Engineer: The target is baseplate assembly protein W, from Gammaproteobacteria.

Target sequence: MKTGTNRDTGAAIGGIPYLRQRLYDVINTPLGSLVGRRDFGSRFYELVDRNVDARFHMEAYIRLSDAINNPANGLEDFRLSEMVVEREGPAHFSITIIGSTAEGETVEMDGIIYG

Starting binder, a nanobody, with each chain numbered sequentially: EVQLLESGGGEVQPGGSLRLSCAASGFTISTSYLSWYRQAPGKQREWVSVITKSGNTLYAESVKGRFTISRDNAKNTLYLQMSSLRAEDTAVYYCVRRVRDYSGEGVDMFDYWGQGTLVTVKP

Backbone model:
């Protein structure tokens, strides 16, 4: 399992909490936007201002899957199964993600906020 | 005080149906992420289903097509309709409410669990 630093507290973080933090960061970082790390992030920003319907969910799944498979994002310890995106406000989405760890553990991560 | 009280468990024949209920108090079910988990004898707890704040539903692969999660906001009650039950569905079933951390980062800081209700599917 990968380990790192909790963004908010500075304490050590690992396991599923760290996976959740890494997914949050990738989803919320526009691909190409970080100087020195332009291959980090996702294209989730392209879904802003669209209706949340079946086509939207498919487009969101594709973008998240692409981001997870991007080696620069460091998410090789996770495999995506399903996701649901819900609009929480004008510029905010809540994302529920189901998948598995490299160890085969099924993980349910709800309430990951874009925006 | 947050409380979750499961009911509706019992013994059933293979292929049978049961409806589990989870009466919630101390919070509004309609604005919560709610899950069902189960624990078979000698096994770890496993995720079964989740219903989101907007009412979207997701299921573990082992129960897809057989179980339906729903809620009744007027009764502040979560349900799990189980059909086509199999021996491997025998477990204690738990209603779970998850609370996000204060940062919105999605680190699970608090889980509220019910006491559980036993479902036994006879061989």
């Amino acid at each position: 399992m990968k380990t790192g630093t909790n963004r908010d507290t500075g304490a050590a973080i690992g396991g599923i909490p760290y996976l959740r933090q890494r997914l949050y960061d990738v989803i919320n970082t526009p691909l190409g936007s970080l100087v020195g790390r332009r291959d980090f992030g996702s294209r989730f920003y392209e879904l802003v201002d669209r209706n949340v319907d079946a086509r939207f969910h498919m487009e969101a799944y594709i973008r998240l899957s692409d981001a997870i498979n991007n080696p620069a994002n460091g998410l090789e310890d996770f495999r995506l199964s399903e996701m649901v995106v819900e609009r929480e406000g004008p510029a905010h989405f809540s994302i529920t993600i189901i998948g598995s760890t490299a160890e085969g553990e099924t993980v349910e991560m709800d309430g990951i906020i874009y925006g | 005080e947050v409380q979750l009280l499961e009911s509706g468990g019992g013994e059933v024949q293979p292929g049978g149906s049961l409806r589990l209920s989870c009466a919630a108090s101390g919070f509004t079910i309609s604005t919560s992420y709610l899950s069902w988990y189960r624990q078979a004898p000698g096994k770890q707890r496993e995720w079964v289903s989740v219903i989101t704040k907007s009412g979207n539903t997701l299921y573990a692969e082992s129960v897809k097509g057989r179980f339906t999660i729903s809620r009744d906001n007027a009764k502040n009650t979560l349900y799990l309709q189980m059909s086509s039950l199999r021996a491997e569905d025998t477990a204690v079933y738990y209603c779970v409410r998850r609370v996000r951390d204060y940062s919105g980062e999605g680190v699970d800081m608090f889980d509220y669990w019910g006491q559980g209700t036993l479902v036994t599917v006879k061989p």

Analyst: The structures and binding changes discussed here are computed predictions, not observations.

Engineer: Imagine the starting binder with Y to L at position 33, in CDR1, and E to G at position 105, in CDR3. How would its affinity compare?

Analyst: Predicted affinity is lower, so the start remains the working design. There, binder Y33 hydrogen-bonds to target S94 and rests against D110, while binder E105 forms a salt bridge with target R7. The variant has no reliable modelled pose, and either mutation could be responsible.

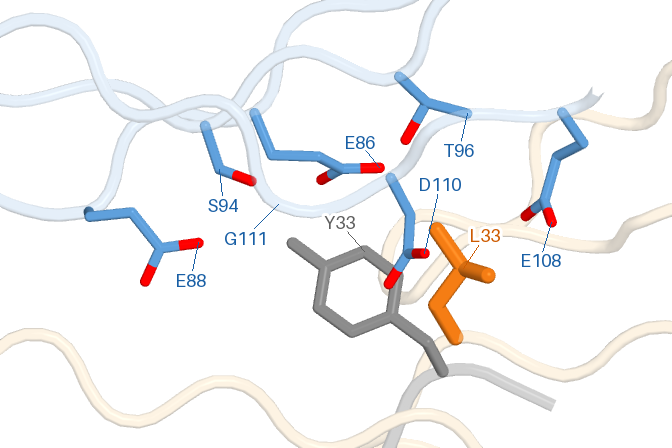
Y to L at binder position 33, with the old side chain gray, the new one orange, and target residues including S94 and D110 blue. Each close-up shows one of several predicted models, with close polar atoms joined by dashes; the text follows the consensus of the predictions, so the two can differ.

Engineer: Can you tell me whether K to D at position 53, in CDR2, damages the interface?

Analyst: Yes, predicted binding suffers badly, and the mutation is dropped. Binder K53 makes a salt bridge with target E88. The variant cannot be placed with confidence, but reversing the charge plausibly turns attraction into repulsion.

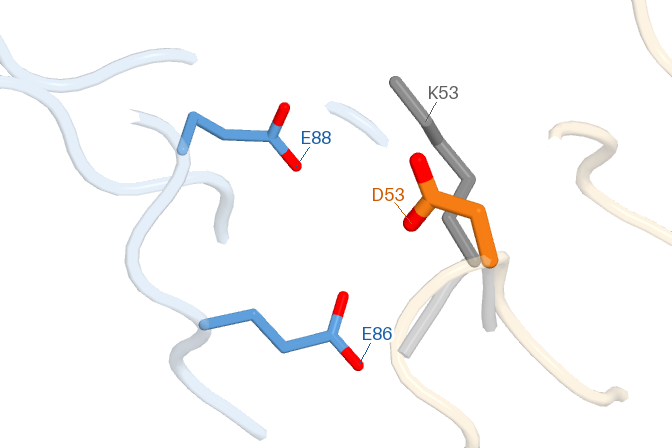
K to D at position 53, laid onto the earlier pose, with target E86 and E88.

Engineer: Should E to G at position 105 with D to Q at position 108, both in CDR3, be avoided?

Analyst: Not necessarily; the pair is predicted to be about neutral and is not kept. Binder G105 gives up the salt bridge to target R7 but also removes a negative charge near target D8, effects that may cancel. Binder Q108 only grazes target N6, as the aspartate grazes target R20, and binder M109 gains packing against that arginine.

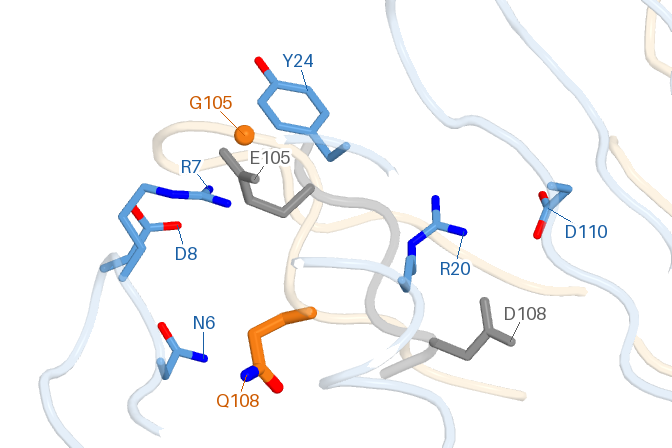
E to G at position 105 and D to Q at position 108, with target N6, R7, D8 and R20.

Engineer: Predict the consequence of G to L at position 106, in CDR3, for target engagement.

Analyst: Little change is expected, so the working design stands. A backbone hydrogen bond from binder G106 to target R20 gives way to leucine packing against target D8. Binder E105 is no longer close to the like charge of target D8, but binder R100 now approaches target R20. It looks like an even trade.

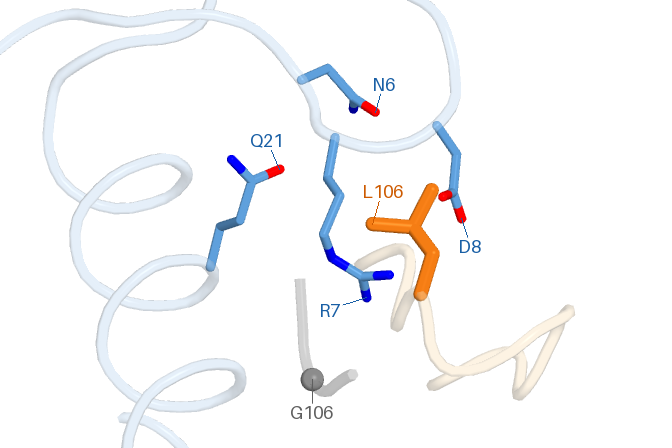
G to L at position 106, with the old binder laid onto the new pose beside target R7, D8 and Q21.

Engineer: In what direction, if any, would S to E at position 54, in CDR2, move binding?

Analyst: Downward, by prediction, so serine stays. Binder S54 lies against target E86. The variant's pose is uncertain, though a longer, negatively charged side chain would presumably be unwelcome beside that glutamate.

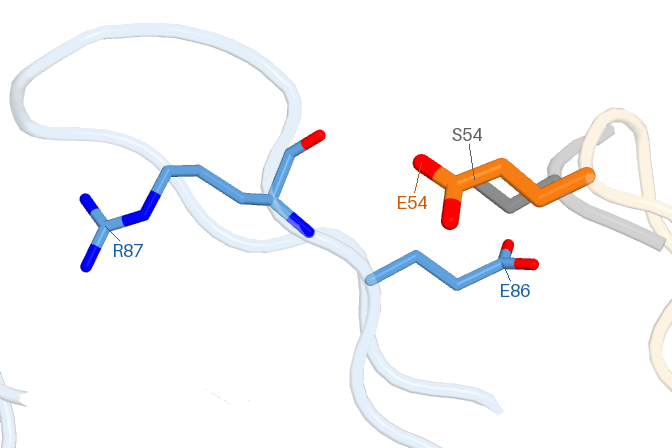
S to E at position 54, with target E86 and R87.

Engineer: Suppose the only change is G to W at position 104, in CDR3. How does affinity compare?

Analyst: Computed affinity is lower, and glycine is retained. Binder G104 merely brushes target Y24, and the variant has no dependable pose, so contacts do not explain this. The loop may need glycine's small size or backbone freedom.

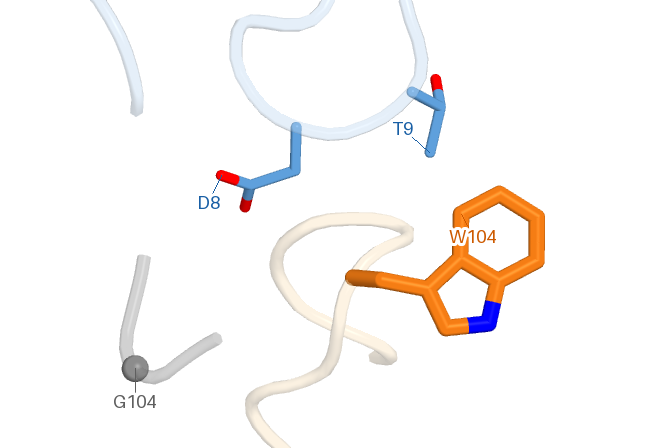
G to W at position 104, laid onto the earlier pose, with target D8 and T9.

Engineer: Does R to L at position 100, in CDR3, harm the interface?

Analyst: Yes, binding is expected to suffer, so arginine stays. Binder R100 lies against target G111 and I113, in a loop. Where leucine would sit is unclear, but it may lack the reach or polar groups to replace arginine.

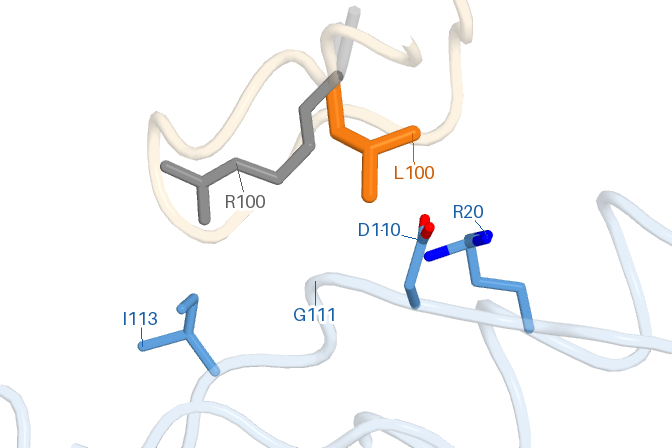
R to L at position 100, with target R20, D110, G111 and I113.

Engineer: Should T to Q at position 52, in CDR2, be avoided?

Analyst: Yes, predicted binding drops sharply, and the mutation is discarded. Binder T52 both touches and hydrogen-bonds to target E86, on a strand. No trustworthy pose emerges for the variant. Glutamine can also donate a hydrogen bond, so its extra length may be the problem.

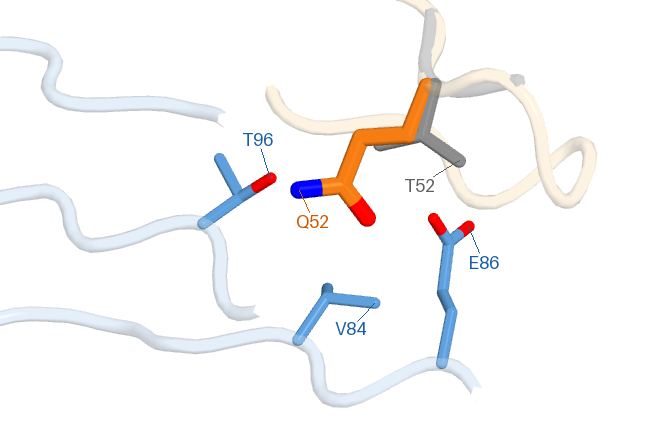
T to Q at position 52, laid onto the earlier pose, with target V84, E86 and T96.

Engineer: What happens to engagement with E to G at position 105 plus D to N at position 108?

Analyst: It is predicted to strengthen, and this becomes the working design. Binder position 105 loses its salt bridge to target R7, but replaces a like-charge encounter with target D8 by a backbone hydrogen bond. Binder N108 makes only glancing contacts, while binder Y33 and M109 gain packing against target G111 and R20, respectively. The earlier neutral pair differs only in having glutamine at binder position 108, so asparagine matters in this setting, perhaps through loop shape.

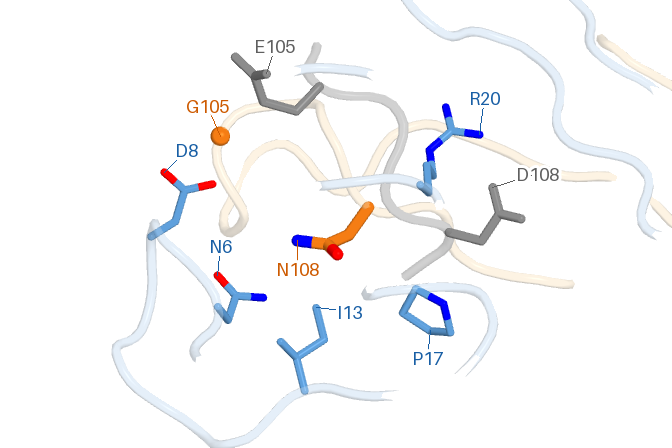
E to G at position 105 and D to N at position 108, with the old binder laid onto the new pose beside target N6, D8 and R20.

Engineer: Which way, if any, does binding move with S to T at position 54 and G to P at position 106?

Analyst: Modelled binding stays roughly put, and neither is carried forward. Binder T54 keeps the packing and hydrogen bond that serine now makes with target E86. Binder G106 skims target D8, whereas proline settles against target Y24, and binder R98 gains a salt bridge to target D110. The added contacts bring no clear benefit.

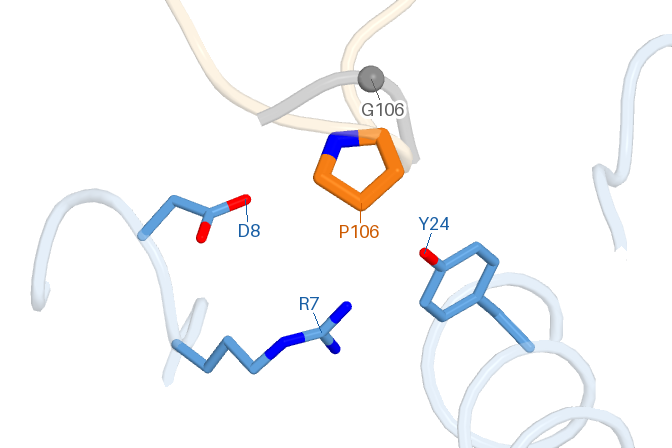
G to P at position 106, with target R7, D8 and Y24.

Engineer: Picture the working design with S to R at position 35, in CDR1, and T to K at position 52. How would affinity compare?

Analyst: Predicted affinity is far lower, so both are dropped. Binder S35 has only faint contact with target E108 and D110, while binder T52 hydrogen-bonds to target E86. Positive charges might seem suited to these acids, but the variant finds no convincing pose. The long side chains may not fit, though their effects cannot be separated.

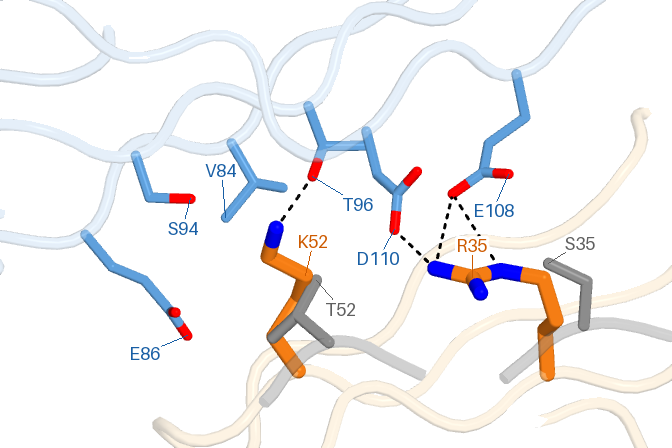
S to R at position 35 and T to K at position 52, with target E86, E108 and D110.

Engineer: Would N to L at position 56, in CDR2, together with N to G at position 108 damage the interface?

Analyst: Yes, a large loss of binding is predicted, and the working design stands. Binder N56 sits against target V84 and hydrogen-bonds to E86, a bond that leucine's side chain cannot make. Binder N108 hardly contacts the target, but glycine there could loosen CDR3. With paired mutations and an unresolved pose, the cause stays open.

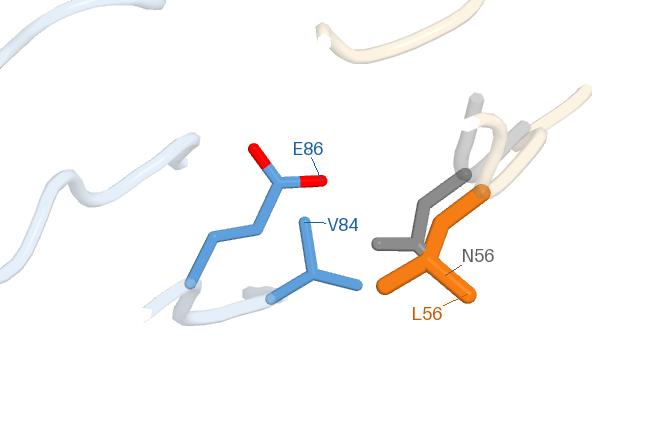
N to L at position 56, with target V84 and E86.

Engineer: Is G to S at position 105 one to avoid?

Analyst: No, it boosts predicted binding and joins the working design. Binder S105 keeps the backbone hydrogen bond to target D8, adds a side-chain bond to it, and leans on target R7. Binder R98 also gains a salt bridge to target D110. A small, neutral hydroxyl seems to suit this mixed-charge loop, engaging the aspartate without repelling it.

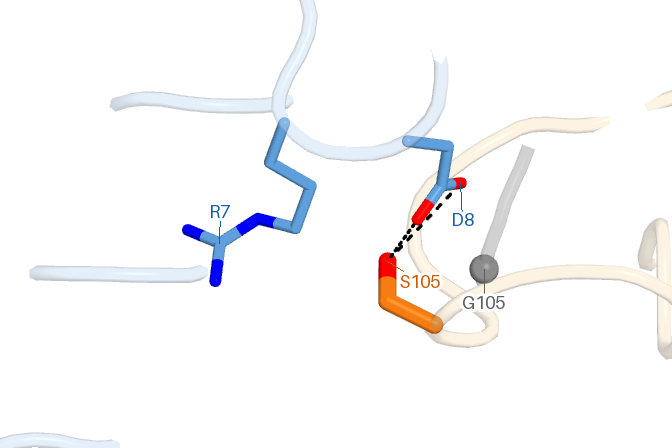
G to S at position 105, with target R7 and D8.

Engineer: Predict how S to G at position 54 affects engagement.

Analyst: Stronger engagement is expected, and the mutation is carried forward. Serine touches and hydrogen-bonds to target E86, whereas glycine bonds to it through the backbone. Binder T52 shifts its packing from target E86 to T96. Glycine may let CDR2 settle more comfortably against these strands.

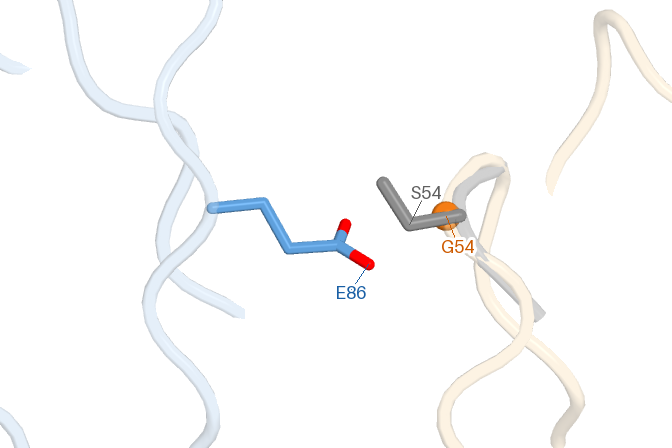
S to G at position 54, with target E86.

Engineer: In what direction, if any, would G to E at position 104 move binding?

Analyst: Downward in the prediction, so glycine stays. Binder G104 scarcely reaches target D8, but glutamate presses a like charge against it, and binder T52 loses its packing with target T96. Repulsion may contribute, although the earlier loss with tryptophan suggests that size or flexibility matters too.

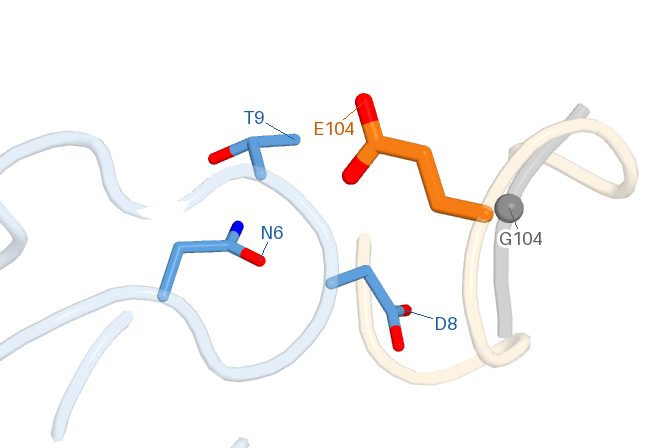
G to E at position 104, with target N6, D8 and T9.

Engineer: Imagine changing only N to S at position 56. How would affinity compare?

Analyst: Predicted affinity is comparable, and asparagine is retained. Binder S56 preserves both the contact with target V84 and the hydrogen bond to target E86, suggesting that either small polar side chain can do the job.

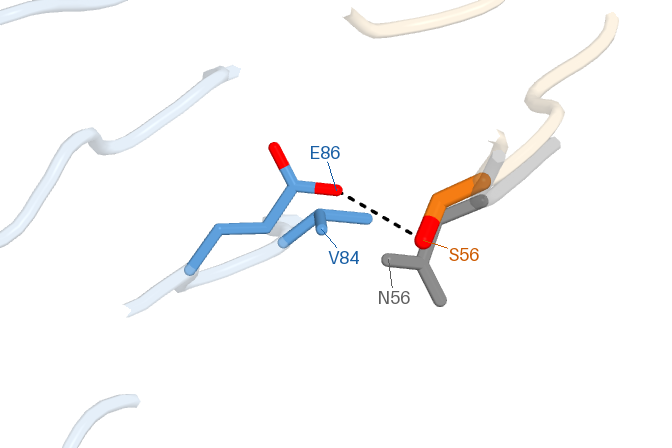
N to S at position 56, with target V84 and E86.

Engineer: Can you tell me whether M to Q at position 109, in CDR3, damages the interface?

Analyst: Yes, computed binding weakens, so methionine stays. Binder M109 nestles against target R20 and D110, while glutamine offers just a hydrogen bond to that arginine. Nearby contacts rearrange: binder R100 trades a hydrogen bond to target G111 for one to S94, and binder V107 loses its backbone bond to target R20. Methionine's nonpolar packing appears more useful here than an amide.

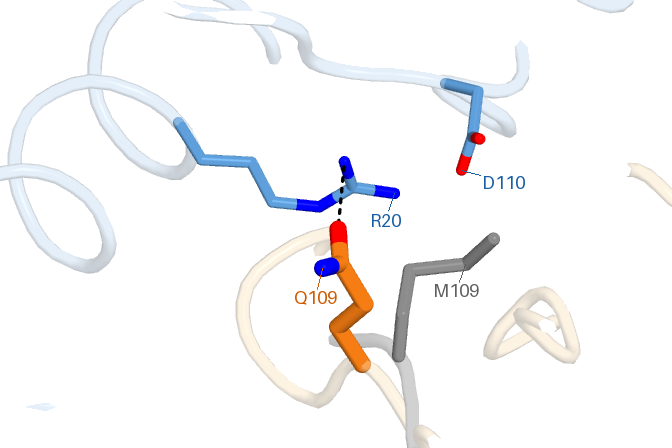
M to Q at position 109, with target R20 and D110.

Engineer: Should Y to T at position 33 be avoided?

Analyst: Yes, predicted binding drops, and tyrosine is kept. Binder T33 still touches target D110 but loses the hydrogen bond to target S94 and the packing against G111. Binder M109 also loses its packing with target D110. Tyrosine's long ring and terminal hydroxyl probably span a gap that threonine cannot, which also fits the earlier leucine variant.

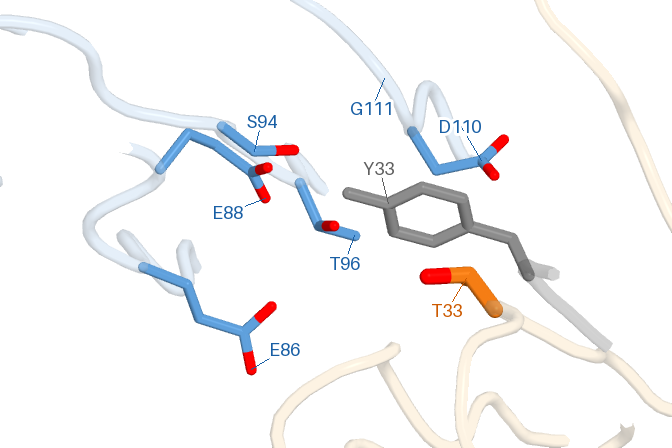
Y to T at position 33, with target S94, D110 and G111.

Engineer: Which design ranks best overall?

Analyst: The working design, which differs from the start by S to G at position 54, E to S at position 105 and D to N at position 108. Its predicted binding is far better, and its interface is modelled with confidence.

Final sequence: EVQLLESGGGEVQPGGSLRLSCAASGFTISTSYLSWYRQAPGKQREWVSVITKGGNTLYAESVKGRFTISRDNAKNTLYLQMSSLRAEDTAVYYCVRRVRDYSGSGVNMFDYWGQGTLVTVKP

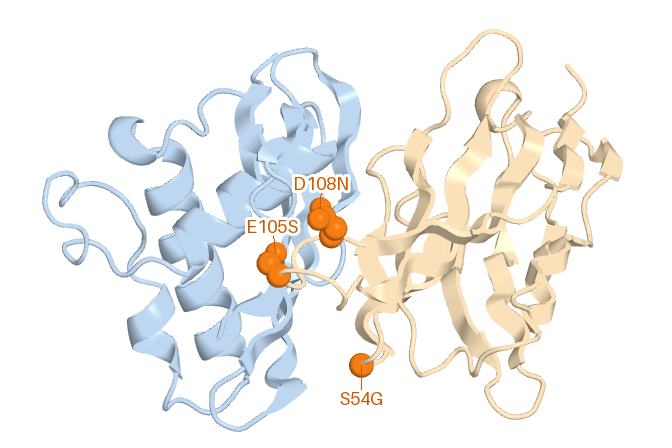
The whole final complex, with the target pale blue, the binder pale orange, and side chains that differ from the start as orange spheres.

Engineer: What does this target want from a binder?

Analyst: The predictions favor compact hydrogen-bonding partners around target E86: binder T52, the backbone of G54, and asparagine or serine at position 56. They also favor binder Y33, reaching target S94, D110 and G111.

In the binder's CDR3, they prefer glycine at 104, serine at 105 facing target R7 and D8, asparagine over glutamine at 108, arginine at 100 against target G111 and I113, and methionine at 109 against target R20 and D110.

Other modelled contacts go untested by mutation. Binder Y37, W47, V50 and R98 surround target E108, binder L58 and K64 meet target E82, and binder V107 lies along the target helix bearing R20, Q21 and Y24.

The predictions argue against acidic side chains at binder positions 53, 54 and 104, long ones at 52, and bulk at 104. Much of this target surface is acidic, yet the favored changes add no positive side chains. They use small, neutral residues and well-placed hydrogen bonds.